# Fitting a Nanobody to an Acidic Helical Surface

How does a protein grip a surface where greasy side chains lie among glutamates? Covering the hydrocarbon is favorable, but taking water away from a carboxylate is costly unless a new partner replaces it. That is the problem posed by this site on a HEAT repeat domain-containing protein from Chryseobacterium.

Target sequence: MEYKNYNYKNKSEVIKMLENNQNVIEVIIGAINGIDDQKWLEEICIEYILDEDFGIARTAIYGIGDIARIYNNLMNKKIIQDRFNQVKNEKLKFVIQEVNEDLDIFLK

Starting nanobody (VHH): QLQLVESGGGLVQAGGSMRLSCAASGTISGKIMGWHRQAPGKQRELVAKIFIGYAEYDDSVKGRFTISRDNTKNTVYLQMNSLKVEDTAVYYCAAEKTGGNEWSYWGQGTQVTVSS

The two are predicted to dock like this:
Amino acid sequence: MEYKNYNYKNKSEVIKMLENNQNVIEVIIGAINGIDDQKWLEEICIEYILDEDFGIARTAIYGIGDIARIYNNLMNKKIIQDRFNQVKNEKLKFVIQEVNEDLDIFLK
Amino acid sequence: QLQLVESGGGLVQAGGSMRLSCAASGTISGKIMGWHRQAPGKQRELVAKIFIGYAEYDDSVKGRFTISRDNTKNTVYLQMNSLKVEDTAVYYCAAEKTGGNEWSYWGQGTQVTVSS
């Protein structure tokens, strides 16, 4: 993946971009890098775990791992795991396995 | 096919409060949810919408109405406070996909009547 220097600071702008289906992958990554609100960031990622677009869903799943790394915590563990269990795509299941291994490290 | 069912409407005195509920037959994640209303002789108008945790309101209801959602119950709520006679209308729950330009799913509506 090409490195990107996205750093969004404004929740309202992030929501408007997502609402308009604009650059969803870049917006999720940029929000995680730029906004310091764990609960809000988790809600963003949770919204997209079951997205039909592989790249968007993968980004949301990795985003959960990133949030856990940043905060050493997840506030919505039960909801997140329920959404992970609903994923059907085999490639995304491997992404989930990787993220769950990371969560075992970060959430001690 | 997402189905939406409203409940909670009825008769209330001016100044009173009422809470409407909209139960969805499937996930509301990834959708913009909204409440519309249609007063007698008027066109249907958007009252409030919510996407993720961000809500927007028509100016006529700001500070009095609150939209919220519960994704574990696939339910959207409209808390209506300080009700006025001009709030009398049929209230409709609606949903649209992100990036869309029209509301694709509609409930049957629930009547709210505010008496003086």

All structures and binding outcomes here are computed, not measured. Each variant is compared with the template, the best design so far. Numbering runs sequentially along each chain and follows no antibody scheme.

## I52P/T98V

Problem: Binder Ile52, in CDR2, rests against target Ile15, Glu43, Ile44 and Glu47, while Thr98, in CDR3, meets target Glu19. Is the nanobody a worse binder after I52P/T98V?

Solution: Yes, it is predicted to bind far worse, and no reliable binding arrangement emerges. Proline may distort CDR2, although the two mutations cannot be judged separately.

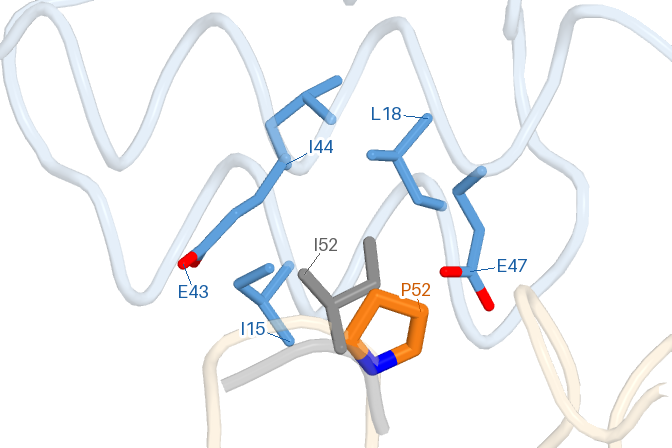
I52P on the template's pose near target Ile15, Leu18, Glu43, Ile44 and Glu47, with the old side chain gray, the new one orange and target residues blue. Here and below, any dashes link polar atoms that lie close in one sampled model; the text follows the consensus of the predictions, so the two can differ.

## G53S

Problem: Binder Gly53, in CDR2, has no lasting contact with the target. What would you anticipate from G53S?

Solution: An improvement in predicted binding, so this variant becomes the template. Ser53 just grazes target Glu43, and its hydroxyl may offer that carboxylate a polar partner.

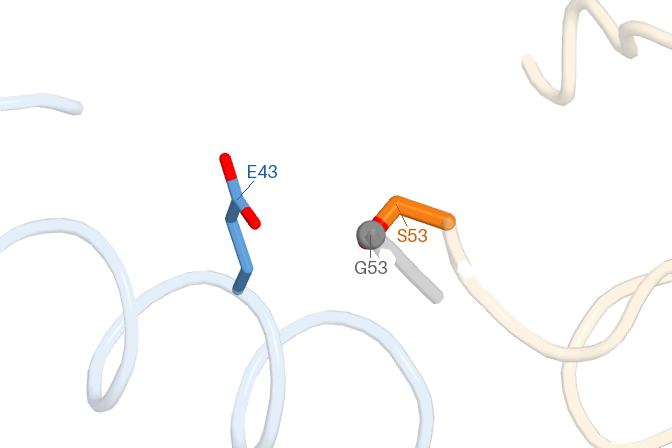
G53S beside target Glu43.

## S29I/T98N

Problem: Binder Ser29, in CDR1, brushes target Glu47, and Thr98 leans on target Glu19. If you order S29I/T98N, should you expect better or worse binding?

Solution: Worse; predicted binding drops sharply. Ile29 settles against Glu47, but Asn98 has no stable contact, and binder Gly99 loses its backbone-to-backbone hydrogen bond with Glu19. Releasing CDR3 may cost more than the new packing returns.

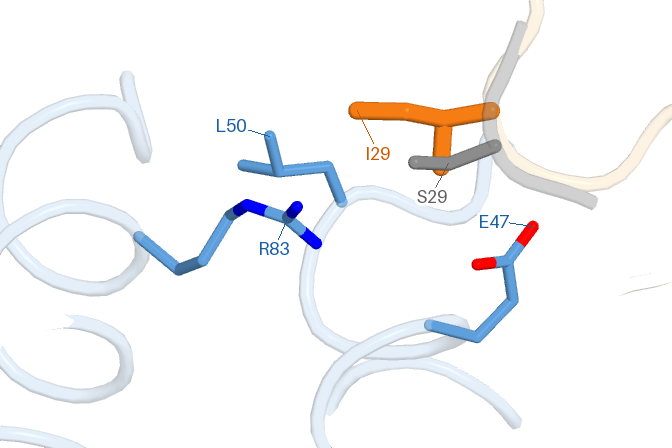
S29I with target Glu47, Leu50 and Arg83.

## F51S/I52Q

Problem: In the binder's CDR2, Phe51 covers target Leu18 and Glu19, and Ile52 covers target Ile44 and Glu47. Does F51S/I52Q bind less or more avidly than the template?

Solution: Far less avidly, by prediction, with no convincing placement on the target. Two polar replacements probably strip the interface of its hydrophobic center.

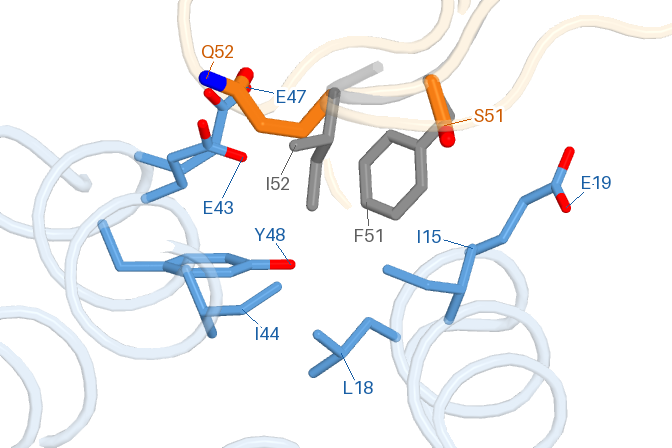
F51S/I52Q on the template's pose, with target residues including Leu18, Glu19, Ile44 and Glu47.

## F51V/I52V

Problem: The same binder pair, spanning target Leu18, Glu19, Ile44 and Glu47, now becomes smaller while staying nonpolar. Does F51V/I52V hold the target more firmly?

Solution: No, the modelled hold is less firm. The nanobody sits differently, with Val51 skimming target Glu43, Ile44 and Glu47, and Val52 against Glu19 and Glu47. Size and shape seem to matter alongside hydrophobicity.

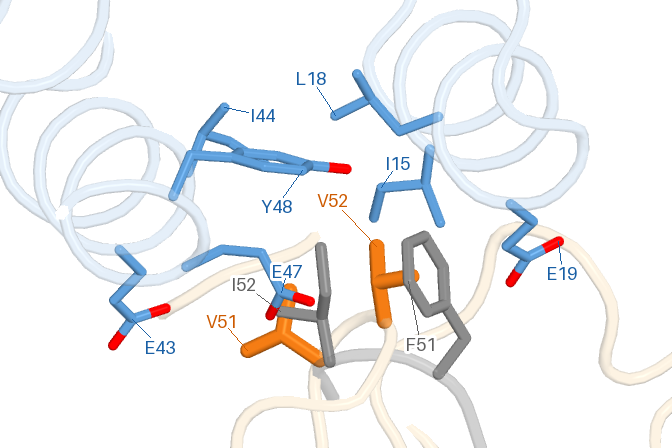
F51V/I52V with target residues including Glu19, Glu43, Ile44 and Glu47.

## I28L/Y54S

Problem: Binder Ile28, in CDR1, lightly touches target Glu47. Tyr54, in CDR2, lies against target Ile15 and hydrogen-bonds to target Trp40. Is I28L/Y54S beneficial, detrimental or neutral?

Solution: Beneficial in the prediction, and both mutations join the template. Leu28 still grazes Glu47, and Ser54 still meets Ile15. Binder Phe51 now reaches Ile15 too, though binder Lys49 loses its salt bridge to target Glu19. A smaller residue 54 may let CDR2 settle, but either mutation could be responsible.

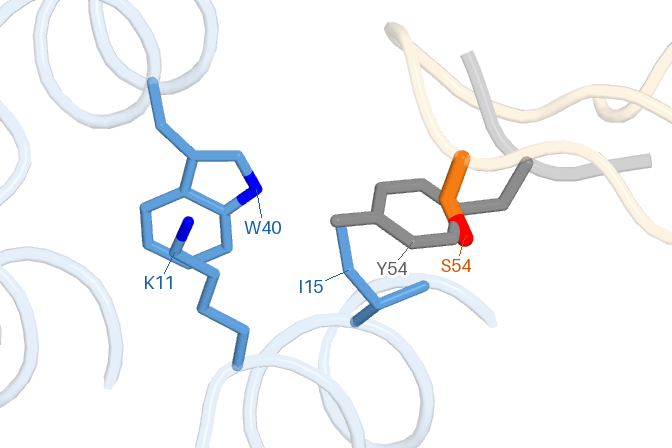
Y54S with target Lys11, Ile15 and Trp40.

## K31E

Problem: Binder Lys31, in CDR1, makes only glancing contact with target Glu47. Does reversing its charge with K31E make a worse binder?

Solution: Yes, computed binding is far worse, and the complex has no dependable geometry. Repulsion from Glu47 may contribute in this template, but that is uncertain.

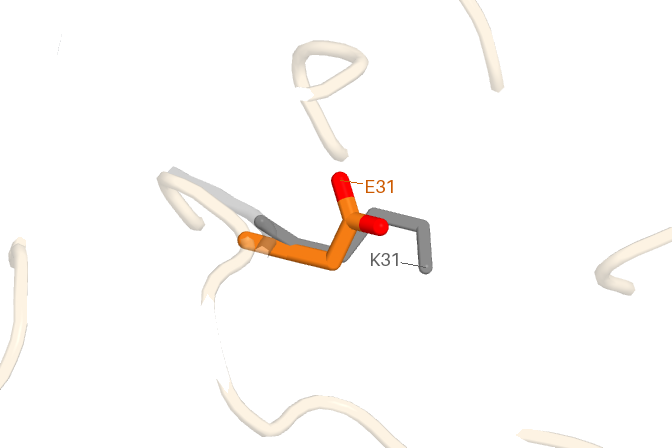
K31E on the template's pose, with no target residue near enough to draw.

## W103F

Problem: Binder Trp103, in CDR3, makes no persistent target contact. What outcome would you anticipate from the smaller ring of W103F?

Solution: Essentially no change in predicted binding, so the template stays. Phe103 also lacks a steady partner, which probably explains the indifference.

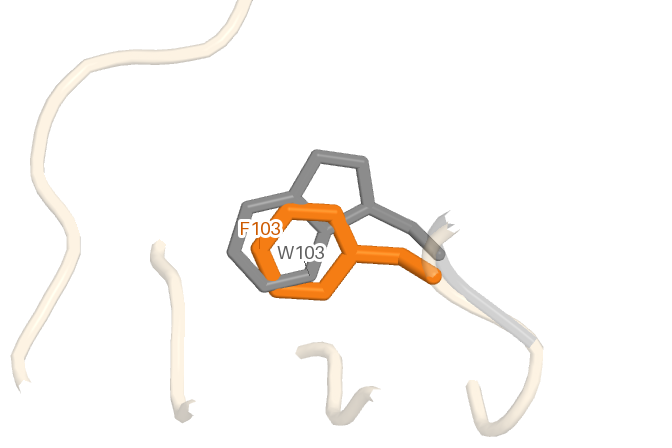
W103F, with no target residue within drawing range.

## G99A

Problem: Binder Gly99, in CDR3, shares a main-chain hydrogen bond with target Glu19. Before ordering G99A, would you bet on better or worse binding?

Solution: Worse; predicted binding falls steeply. Ala99 keeps the bond and adds packing against Glu19, so the contacts do not explain the loss. The loop may need a backbone shape that glycine adopts more easily.

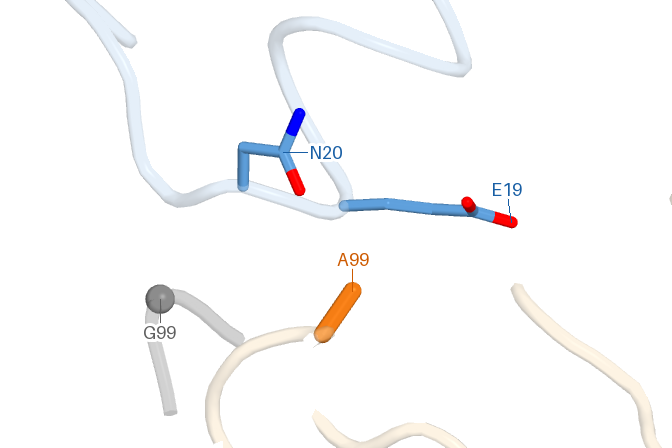
G99A with target Glu19 and Asn20, the old binder overlaid on the new pose.

## K31E/E96R

Problem: Binder Lys31 grazes target Glu47, while binder Glu96, in CDR3, has no regular target contact. With both charges reversed, does K31E/E96R bind less or more avidly?

Solution: Far more avidly, by prediction, and it becomes the template. Glu31 hydrogen-bonds through its backbone to Glu47, despite their like charges. Binder Thr27 gains packing against target Leu50 and Arg83 and a hydrogen bond to target Gln86.

Since K31E alone fares badly, adding E96R makes the difference, yet Arg96 has no stable target contact. It may act indirectly, by organizing the loops or offsetting the added negative charge. Whether E96R helps by itself is untested.

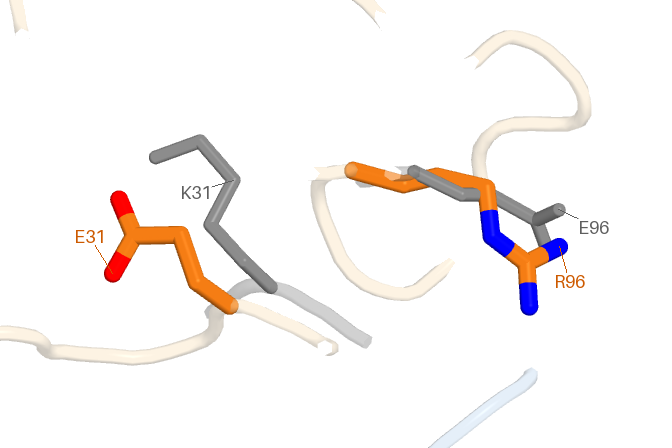
K31E/E96R, with no target residue close enough to show.

## S29R/G99N

Problem: Binder Ser29 and Gly99 hydrogen-bond to the target's backbone at Glu47 and Glu19, respectively. Does S29R/G99N leave the target bound more firmly?

Solution: No, much less firmly in the model. Arg29 lies against target Leu50 and bonds to its backbone, while Asn99 meets target Asn21. Binder Glu31 loses its bond to Glu47, and binder Phe51 and Thr72 lose packing against target Glu47 and Ile79, respectively. The new contacts apparently cannot repay these losses.

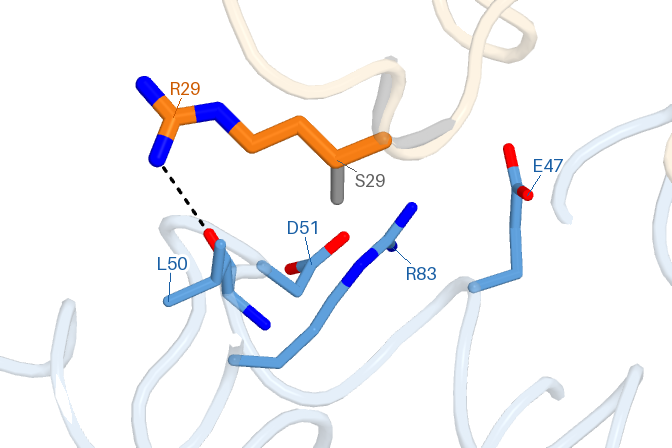
S29R with target Glu47, Leu50, Asp51 and Arg83.

## W103Y

Problem: Binder Trp103 still has no lasting partner on the target. Which label fits W103Y: beneficial, detrimental or neutral?

Solution: Neutral, as computed, and the template keeps tryptophan. Tyr103 makes no consistent contact either, suggesting that this position tolerates different aromatic rings.

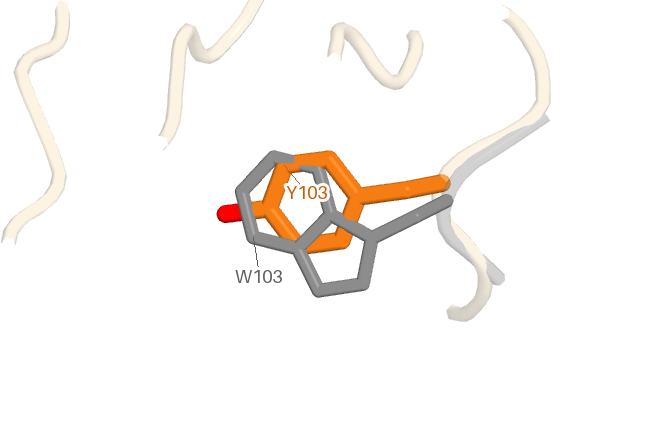
W103Y, with no target residue near enough to appear.

## S29F/S54M

Problem: Binder Ser29 bonds to the backbone of target Glu47, and binder Ser54 rests on target Ile15. Is the nanobody a worse binder after S29F/S54M?

Solution: Yes, it is predicted to bind worse. Phe29 meets target Leu50, Met54 covers target Ser12 and Ile15, and binder Ile52 also reaches Ile15. However, binder Glu31 loses both its backbone bond and its like-charge approach to Glu47. Extra packing seems a poor trade for CDR1's hydrogen bonds.

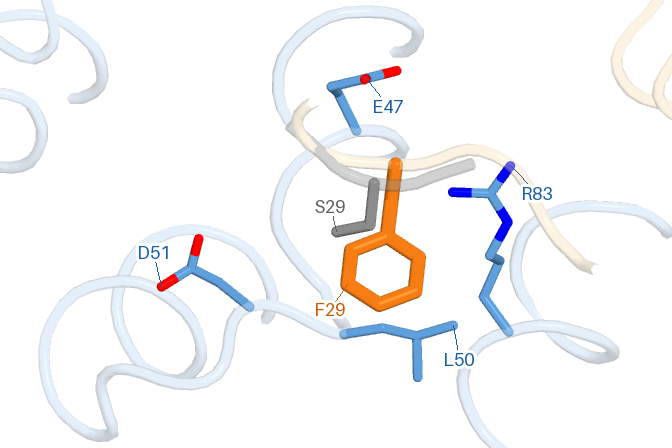
S29F with target Glu47, Leu50, Asp51 and Arg83.

## L28V/G30A

Problem: In CDR1, binder Leu28 and Gly30 use their backbones to hydrogen-bond to target Arg83 and Glu47, respectively. What would you anticipate from L28V/G30A?

Solution: A large decline in predicted binding. Val28 has no stable contact, Ala30's backbone bonds to Arg83 instead of Glu47, and binder Glu31's charge no longer sits near Glu47. CDR1 appears to slip out of register.

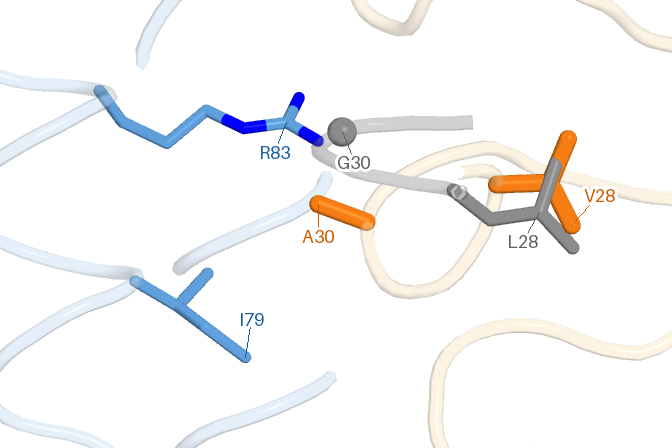
L28V/G30A with target Ile79 and Arg83, the old binder overlaid on the new pose.

## L28I

Problem: Binder Leu28 makes a backbone hydrogen bond to target Arg83, and L28I restores the starting residue. Would ordering it get you better or worse binding?

Solution: Worse; computed binding drops greatly, and no trustworthy pose appears. Isoleucine, like valine, branches next to the backbone, which may hinder the loop shape this template uses.

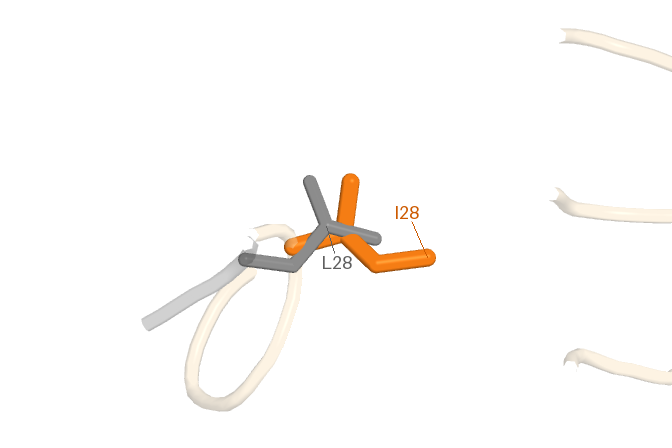
L28I on the template's pose, with no target residue close enough to draw.

## G30R/S53W

Problem: Binder Gly30 bonds through its backbone to target Glu47, and binder Ser53 now hydrogen-bonds to target Glu43. Does G30R/S53W bind less or more avidly?

Solution: Much less avidly, in the prediction. Arg30 keeps the backbone bond and adds a hydrogen bond to target Asn21, packing against target Tyr48 and a salt bridge to target Asp51. Trp53 lies against target Ile15 and Trp40, and binder Glu31's charge leaves Glu47's vicinity. These contacts do not readily explain the decline, though added bulk or the lost Glu43 bond might.

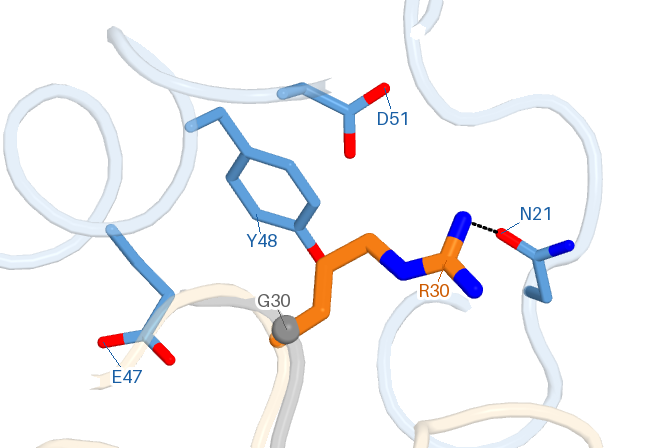
G30R with target Asn21, Glu47, Tyr48 and Asp51.

## S53T/G99Y

Problem: Binder Ser53 bonds to target Glu43, and binder Gly99 to the backbone of target Glu19. Does S53T/G99Y hold the target more firmly?

Solution: No, the predicted hold is far weaker, with no credible docking arrangement. Losing Gly99 is a likely cause, given G99A, but threonine may contribute.

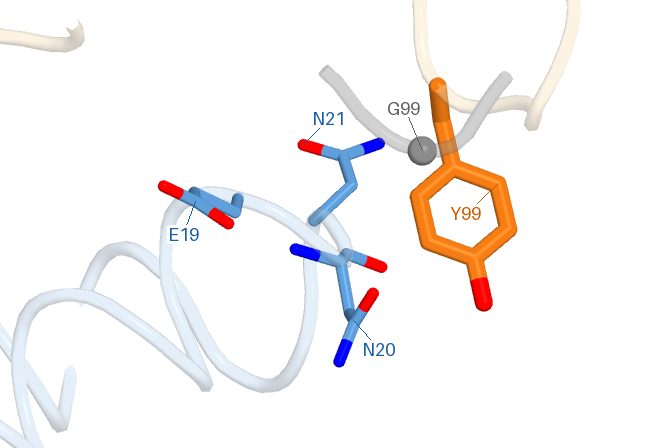
G99Y on the template's pose, with target Glu19, Asn20 and Asn21.

## What this target wants

The best design carries I28L/K31E/G53S/Y54S/E96R. It has a confidently modelled interface and is predicted to bind far better than the starting nanobody.

Final sequence: QLQLVESGGGLVQAGGSMRLSCAASGTLSGEIMGWHRQAPGKQRELVAKIFISSAEYDDSVKGRFTISRDNTKNTVYLQMNSLKVEDTAVYYCAARKTGGNEWSYWGQGTQVTVSS

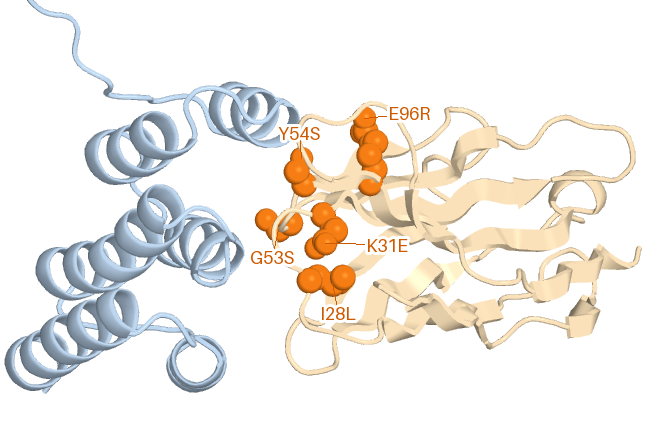
The final complex, with the target pale blue, the binder pale orange and side chains that differ from the start as orange spheres.

The predictions favor a substantial hydrophobic center in CDR2. Binder Phe51 and Ile52 cover target Ile15, Leu18, Ile44 and the neighboring glutamates. Beside them, small serines fit at binder positions 53 and 54, the first hydrogen-bonding to target Glu43.

Around that center, they favor loops that preserve backbone hydrogen bonds. Binder Ser29, Gly30 and Glu31 engage target Glu47, Leu28 bonds to target Arg83, and Thr27 reaches target Leu50 and Gln86. In CDR3, Thr98 and Gly99 hold target Glu19. Binder Lys49 and Arg69 supply salt bridges to Glu19 and Glu47 in the final model. Charge matching alone is a poor guide, however, since Glu31 is disfavored alone but favored together with Arg96.

The predictions argue against replacing binder Gly99, putting a beta-branched residue at 28, or making the 51/52 pair smaller or polar. Larger residues at 29, 30 and 53 also fare poorly, though only paired mutations test them. On this surface, well-placed loops appear to count for more than extra contacts.